User: The target is a VRR-NUC domain-containing protein.

Target sequence: MTNPAKRKGSSAERAVVEWLKANGYPYADRRLAGATLDKGDISGIPGVTIEIKNHAKLDLAGWTAELEVEMKNDNAWTGVVIHKRKGKGDVGQWYATMPAKVWLALLKKVNGQT

Starting binder: DEERKKKEARIKKLEAALPWLEKQQKKQTKAILKEIEKLQKLLEENKGDSKKAAKIAAEIKELQKLYTNFNNSMDSELAEVAKRIEKLKKELQ

Predicted structure:
Amino acid sequence: MTNPAKRKGSSAERAVVEWLKANGYPYADRRLAGATLDKGDISGIPGVTIEIKNHAKLDLAGWTAELEVEMKNDNAWTGVVIHKRKGKGDVGQWYATMPAKVWLALLKKVNGQT
Amino acid sequence: DEERKKKEARIKKLEAALPWLEKQQKKQTKAILKEIEKLQKLLEENKGDSKKAAKIAAEIKELQKLYTNFNNSMDSELAEVAKRIEKLKKELQ
């Protein structure tokens, strides 16, 4: 029997996968367990590391530190922690957290300053 | 049987993912290379202004790093998909 925290994490990962599939990433999938190095939770998103959290208590410092390690392991150029927002079933209304420098890199790309 | 059909369907989906991922890789690398080309032209135009030239050269270096990192990431993703396909085909045979 899976513990409740593991079941909540797996449910959140499946929700994000389905949301990504519906929004232009048809081959989004959960990464297989047992990888030698942690590369985040989602495969099939070109060049991007995605970590998913579904915890009542926020740990933004721990989560972003973990994301940075995973981005390096994944050779990603960007990444994000997507974490559940209480009372919101729509993944699009959940939170997206990243180190400010990661966000700034995205902003520069949007504004054509790369 | 049912197990075999599931694995064959999974292989088909993974095989379809390869050209899609390759298309995304080509699209994004082309955009990065185009921006590098624009900056290389700008660098040549500004050779006489050492401060401006240094800024442009640094931006080119950052984009070259982005190009390398993105290609390494995509190559790793493609290799992972190929590995999943190989494993499933081995299990059927």
């Amino acid at each position: 029997m899976t513990n409740p925290a593991k079941r909540k994490g797996s449910s959140a990962e499946r929700a994000v996968v389905e949301w990504l599939k519906a929004n232009g990433y048809p081959y989004a999938d959960r990464r297989l367990a047992g990888a030698t190095l942690d590369k985040g939770d989602i495969s099939g998103i070109p060049g991007v590391t995605i970590e998913i959290k579904n915890h009542a208590k926020l740990d933004l410092a721990g989560w972003t530190a973990e994301l940075e390690v995973e981005m390096k392991n994944d050779n990603a150029w960007t990444g994000v922690v997507i974490h559940k927002r209480k009372g919101k079933g729509d993944v699009g209304q959940w939170y997206a957290t990243m180190p400010a420098k990661v966000w700034l890199a995205l902003l520069k790309k949007v504004n054509g300053q790369t | 049987d049912e197990e075999r059909k599931k694995k064959e369907a999974r292989i088909k989906k993974l095989e379809a993912a390869l050209p899609w991922l390759e298309k995304q890789q080509k699209k994004q690398t082309k955009a990065i290379l185009k921006e590098i080309e624009k900056l290389q032209k700008l660098l040549e135009e500004n050779k006489g202004d050492s401060k401006k030239a240094a800024k442009i050269a640094a931006e080119i270096k950052e984009l070259q790093k982005l190009y390398t990192n993105f290609n390494n990431s995509m190559d790793s993703e493609l290799a992972e998909v190929a590995k999943r396909i190989e494993k499933l085909k081995k299990e059927l045979q």

All structures and binding effects here are computed predictions that await experimental testing.

Could A16Y, A17K and S73L together give the binder a tighter hold on the target?

Reply: No, a looser hold is predicted. Two alanines in the binder's first helix become bulky, and a serine in its second becomes hydrophobic. Neither design is placed reliably on the target, so contacts cannot explain the loss. The starting binder remains the reference, meaning the best design so far.

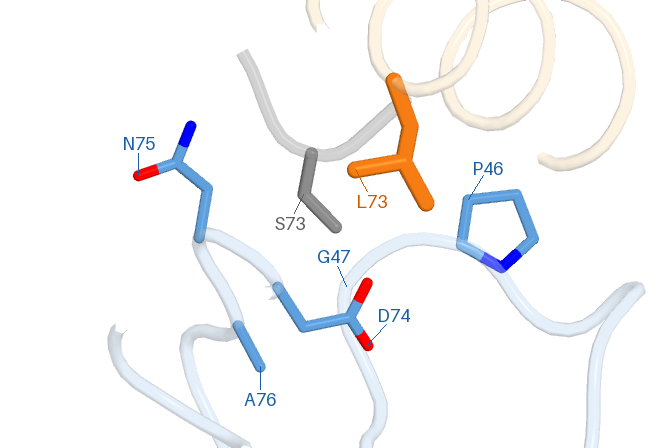
S73L is shown near target P46, G47, D74 and N75, with the old side chain gray, the new one orange and target residues blue. The close-ups each come from a single predicted structure, whose polar contacts are dashed; the text goes by what most predictions agree on, which may be fewer bonds.

User: True or false: A17V alone strengthens predicted binding.

Reply: False; modelled binding gets weaker. Valine adds branched bulk to the first helix and favors helices less than alanine does. Both candidates that enlarge position 17 fare worse, hinting at limited room, though the binder's placement is too uncertain to confirm this.

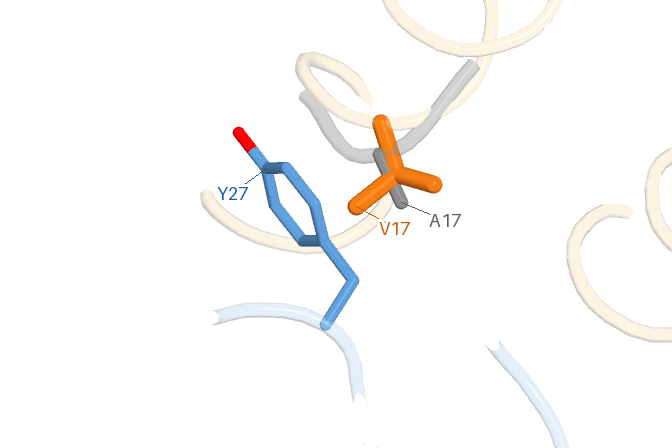
A17V is shown with target Y27.

User: Evaluate the effect of W20I on affinity.

Reply: Predicted affinity decreases. The first helix trades a broad aromatic ring for a smaller, branched side chain. That may remove useful packing surface, but there is no dependable model of the complex to check.

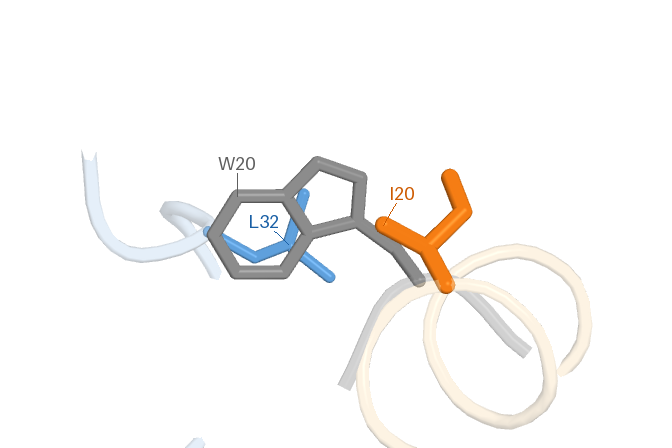
W20I appears with target L32, the old binder overlaid on the new pose.

User: I'm deciding whether to order the R10N candidate. Is it expected to bind better or worse than the reference?

Reply: Neither, it's predicted to be about the same. A long, positive side chain in the first helix becomes short and neutral. With the docking unresolved, neither can be assigned a partner.

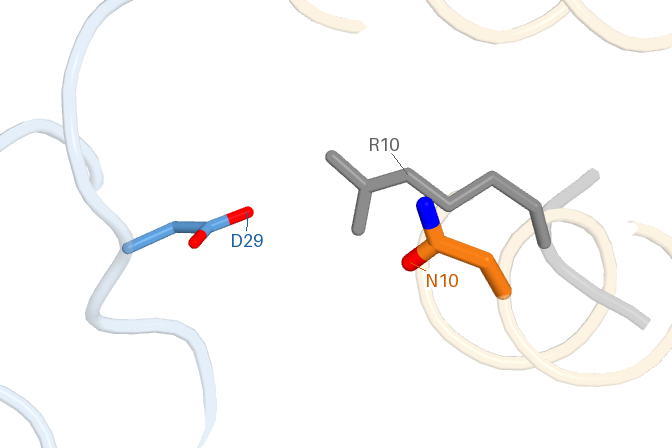
R10N is shown with target D29.

User: Give a verdict on L63F: tighter, looser, or same binding?

Reply: Same, by prediction. This second-helix position stays hydrophobic while gaining a ring, and the binder still has no well-defined place on the target.

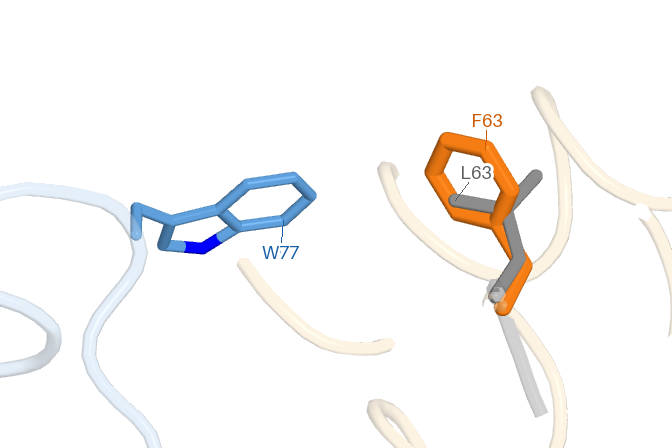
L63F appears with target W77, the old binder overlaid on the new pose.

User: Is binding preserved, improved, or reduced following N69H?

Reply: Preserved, as modelled. An amide in the second helix becomes an imidazole ring. Both can form hydrogen bonds, but the structures are too uncertain to show whether either does.

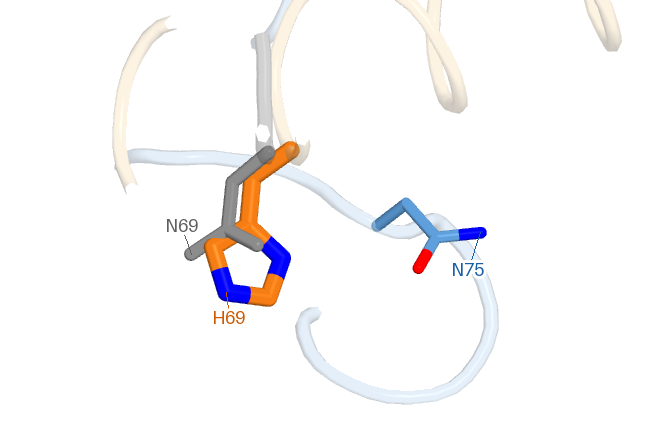
N69H is shown with target N75.

User: Could E77R give the binder a tighter hold?

Reply: No, the computed hold is looser. The mutation turns a negative charge in the second helix positive. The target may prefer an acid here, though no trustworthy contacts support that inference. The starting binder is still the reference.

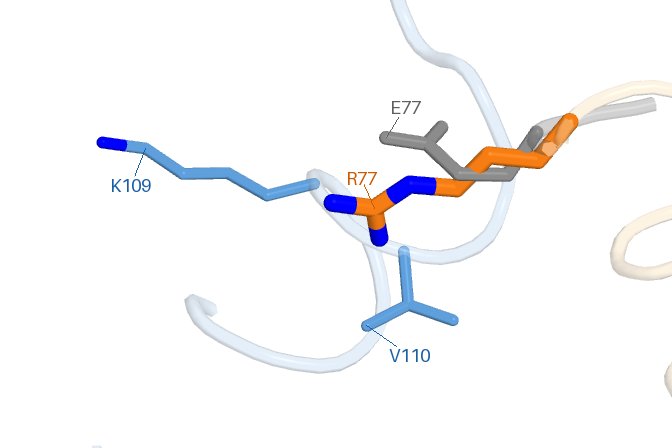
E77R appears with target K109 and V110, the old binder overlaid on the new pose.

User: True or false: E35D strengthens predicted binding.

Reply: True, predicted binding improves, and the binder now adopts a credible position on the target. The mutation shortens an acidic side chain in the first helix by one carbon. D35 has no consistent target partner, so direct contacts do not explain the gain. This candidate becomes the reference.

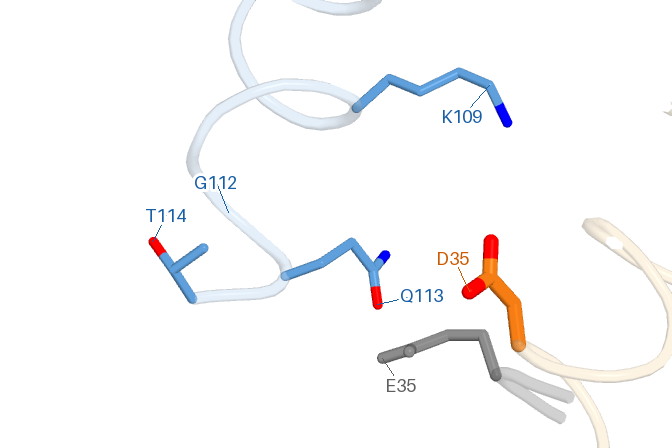
E35D is shown with target K109, G112, Q113 and T114.

User: Evaluate the combined effect of K13Y, K38E and R84Q on affinity.

Reply: There is no discernible effect on predicted affinity. In the first helix, binder K13 sits near the similarly charged target K21. Tyrosine instead rests against target Y27 and hydrogen-bonds to the backbone of Y27 and A28. In the second helix, R84Q gives up a salt bridge to target D29 and packing against target L32. Binder position 38 makes no lasting contact either way. A gain at 13 may cancel a loss at 84, but neither is isolated. None of these mutations is kept.

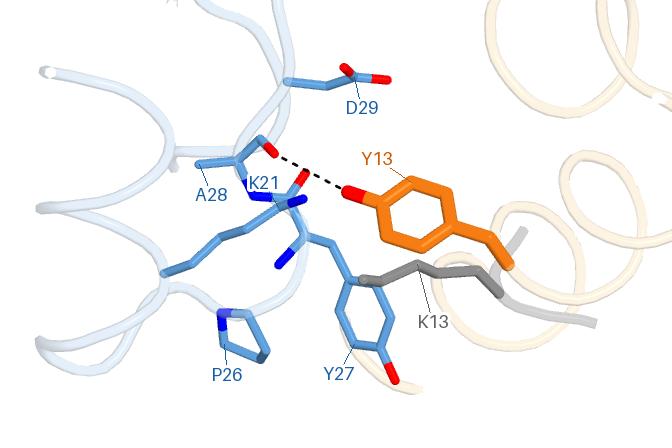
K13Y is shown with target K21, Y27 and A28.

User: Before I order a candidate with A16L, Q28Y and R84V, is it expected to bind better or worse than the reference?

Reply: Worse; predicted binding drops sharply, and the binder loses its defined placement. In the reference, binder A16 nestles against target Y27, binder Q28 grazes target P46 and W77, and binder R84 pairs with target D29. Larger residues at 16 and 28 could crowd the interface, and valine cannot form the salt bridge. Any of these could contribute.

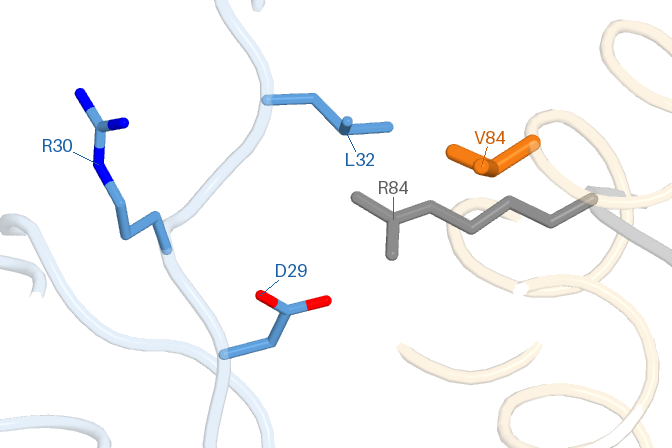
R84V is shown with target D29, R30 and L32.

User: What is the verdict on S73N: tighter, looser, or same?

Reply: Tighter, by a large predicted margin. In the second helix, serine hydrogen-bonds to the backbone of target D74 and lies against target N75. Asparagine retains those interactions and adds hydrogen bonds to the target's G47 backbone and D74 side chain. Its longer amide probably reaches partners that a hydroxyl cannot.

Elsewhere, binder K83 meets target L32, binder R84 hydrogen-bonds to target S43, and binder K13 no longer sits close to target K21. S73N joins E35D in the reference.

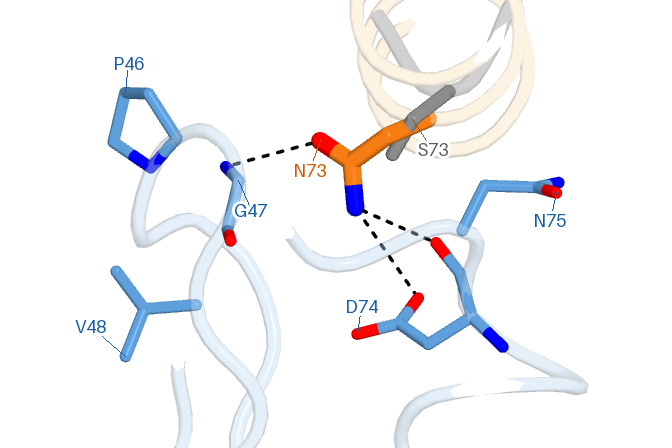
S73N is shown with target G47, D74 and N75.

User: Does E2K leave binding preserved, improved, or reduced?

Reply: Preserved, according to the prediction. Neither residue at this tip of the first helix keeps contact with the target, which probably explains why reversing the charge matters so little. The reference keeps E2.

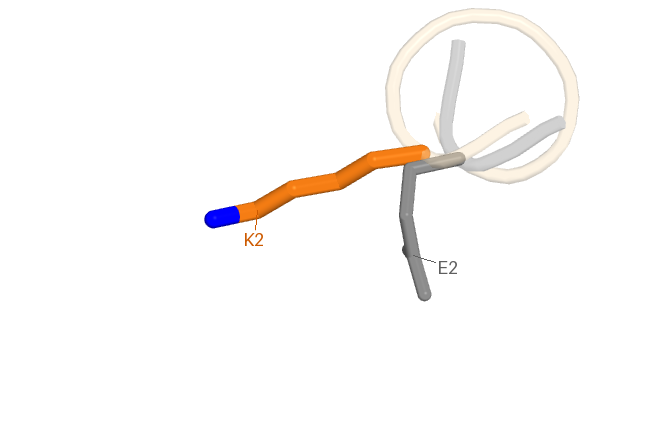
E2K is shown with no target residue near enough to draw.

User: Could M74F tighten the binder's hold?

Reply: No, the predicted hold is much looser. Binder M74, in the second helix, presses against target P46, whereas phenylalanine finds no stable contact. Packing also disappears between binder Q24 and target P46, and between binder E77 and target S43. Binder W20 gains contact with target Y25, and binder L21 with target P46. The rigid ring seems to unsettle a fit that flexible methionine allows.

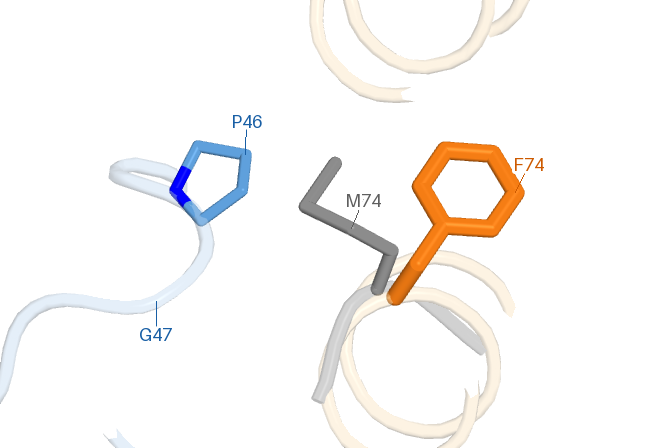
M74F is shown with target P46 and G47.

User: True or false: K13F, A16G and N72K together strengthen predicted binding.

Reply: True, computed binding improves. Binder K13 only brushes target Y27, while F13 packs against both Y27 and D29. Glycine at binder position 16 gives up most of alanine's contact with Y27, and position 72 in the second helix lies against target N75 before and after. Binder E80 and K83 lose their contacts with target L32, including a backbone hydrogen bond from E80.

The new aromatic packing could outweigh these losses, but no single mutation can take the credit. All three enter the reference.

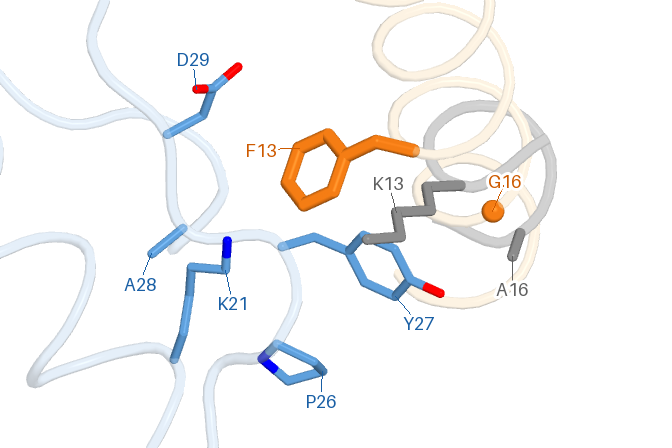
K13F and A16G are shown with target P26, Y27 and D29.

User: Evaluate what N69A does to affinity.

Reply: It has no discernible effect on modelled affinity. Asparagine and alanine both merely skim target N75. Together with the neutral N69H result, this suggests that binder position 69 contributes little. The reference keeps N69.

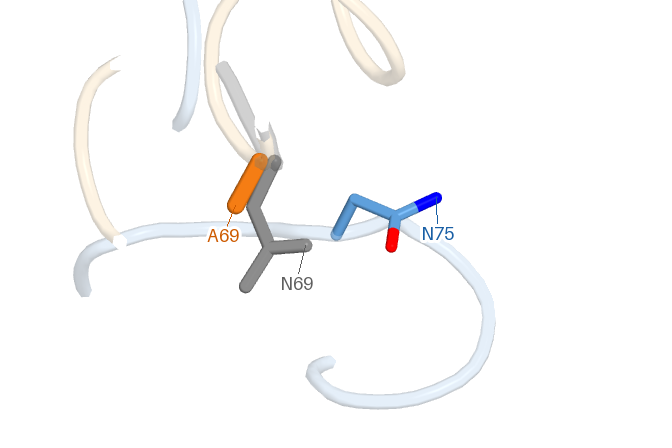
N69A is shown with target N75.

User: I'm considering ordering a candidate with R10V, Q24E and E77M. Should I expect better or worse binding than the reference?

Reply: Worse; predicted binding falls steeply, and the docking becomes unreliable. In the reference, binder R10 forms a salt bridge with target D29, and binder Q24 rests on target P46. Binder E77 pairs with target R31 and hydrogen-bonds to the target's G44 backbone, despite lying near the negative target D74.

Valine and methionine cannot make those salt bridges, and Q24E puts a charge where the binder meets a nonpolar ring. The earlier E77R loss fits a need for glutamate at 77, but the effects here cannot be separated.

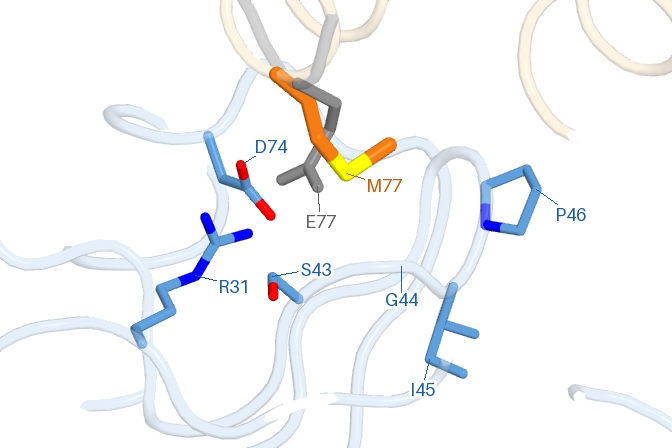
E77M appears with target R31, G44 and D74, the candidate overlaid on the earlier design's pose.

User: Your verdict on W20D: tighter, looser, or same?

Reply: Far looser, as predicted. Binder W20 covers target P26, Y27 and P46, a patch of rings well suited to tryptophan. With aspartate, the binder docks differently and position 20 makes only glancing contact with target L32. Since W20I also fares worse, the patch probably needs a broad ring as well as hydrophobicity.

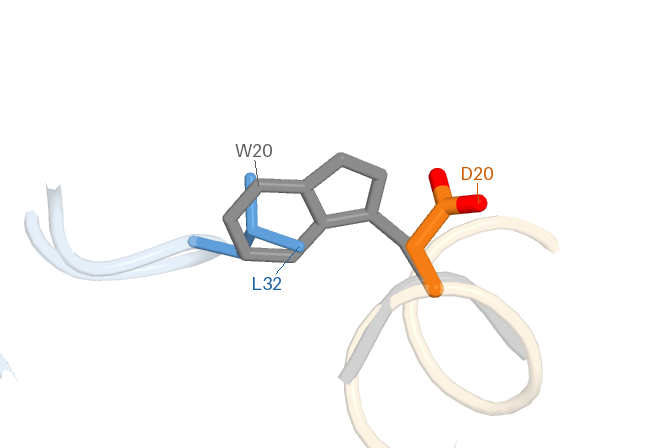
W20D appears with target L32, the old binder overlaid on the new pose.

User: Following M74Y, is binding preserved, improved, or reduced?

Reply: Reduced, and greatly so in the prediction. Tyrosine still touches target P46, but binder W20 and Q24 lose their packing there. Binder L21 shifts from target G44 to P46, binder W20 meets target Y25, and binder F70 meets target W77. As with M74F, an aromatic ring appears to rearrange its neighbors, and the new contacts do not seem to compensate. M74 stays.

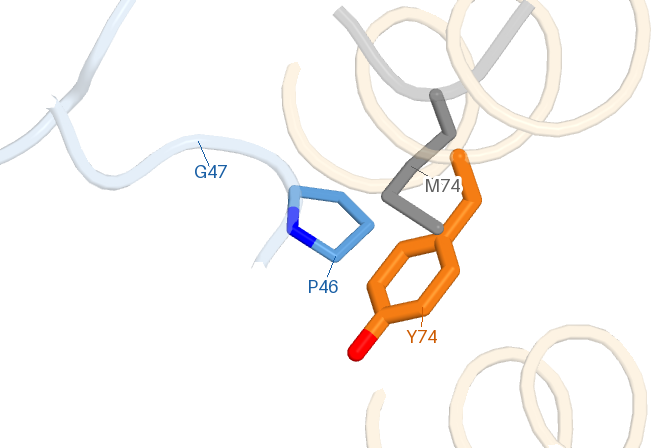
M74Y is shown with target P46 and G47.

User: Which design comes out best overall?

Reply: The reference carrying K13F, A16G, E35D, N72K and S73N. It is predicted to bind far better than the starting binder, with a confidently modelled interface.

Final sequence: DEERKKKEARIKFLEGALPWLEKQQKKQTKAILKDIEKLQKLLEENKGDSKKAAKIAAEIKELQKLYTNFNKNMDSELAEVAKRIEKLKKELQ

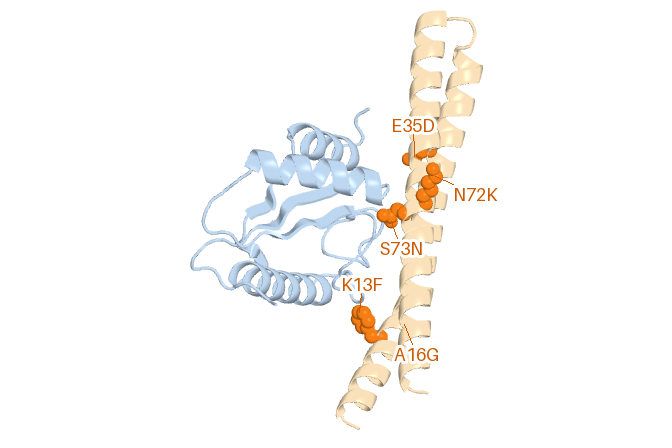
The final complex is shown with the target pale blue, the binder pale orange and the side chains that differ from the start as orange spheres.

User: What does this target want from a binder?

Reply: The predictions favor close packing over target P26, Y27 and P46. On the binder, that means a broad aromatic at 20 and flexible methionine at 74, supported by small A17 and by L21, Q24 and F70. An aromatic at 13 extends the packing, although its benefit appears only in combination.

They also favor a polar network beside that patch. Binder N73 has the clearest support, its amide reaching target G47 and D74. Binder E77 and E80 supply acids for target R31, while binder R10 and R84 supply positive charges for target D29, though the worth of each salt bridge is uncertain. D35 is favored for reasons the contacts leave open, and binder positions 2, 63 and 69 tolerate the mutations tried.

The predictions argue against aromatic rings at 74, smaller or charged residues at 20, added bulk at 17 and loss of the acid at 77.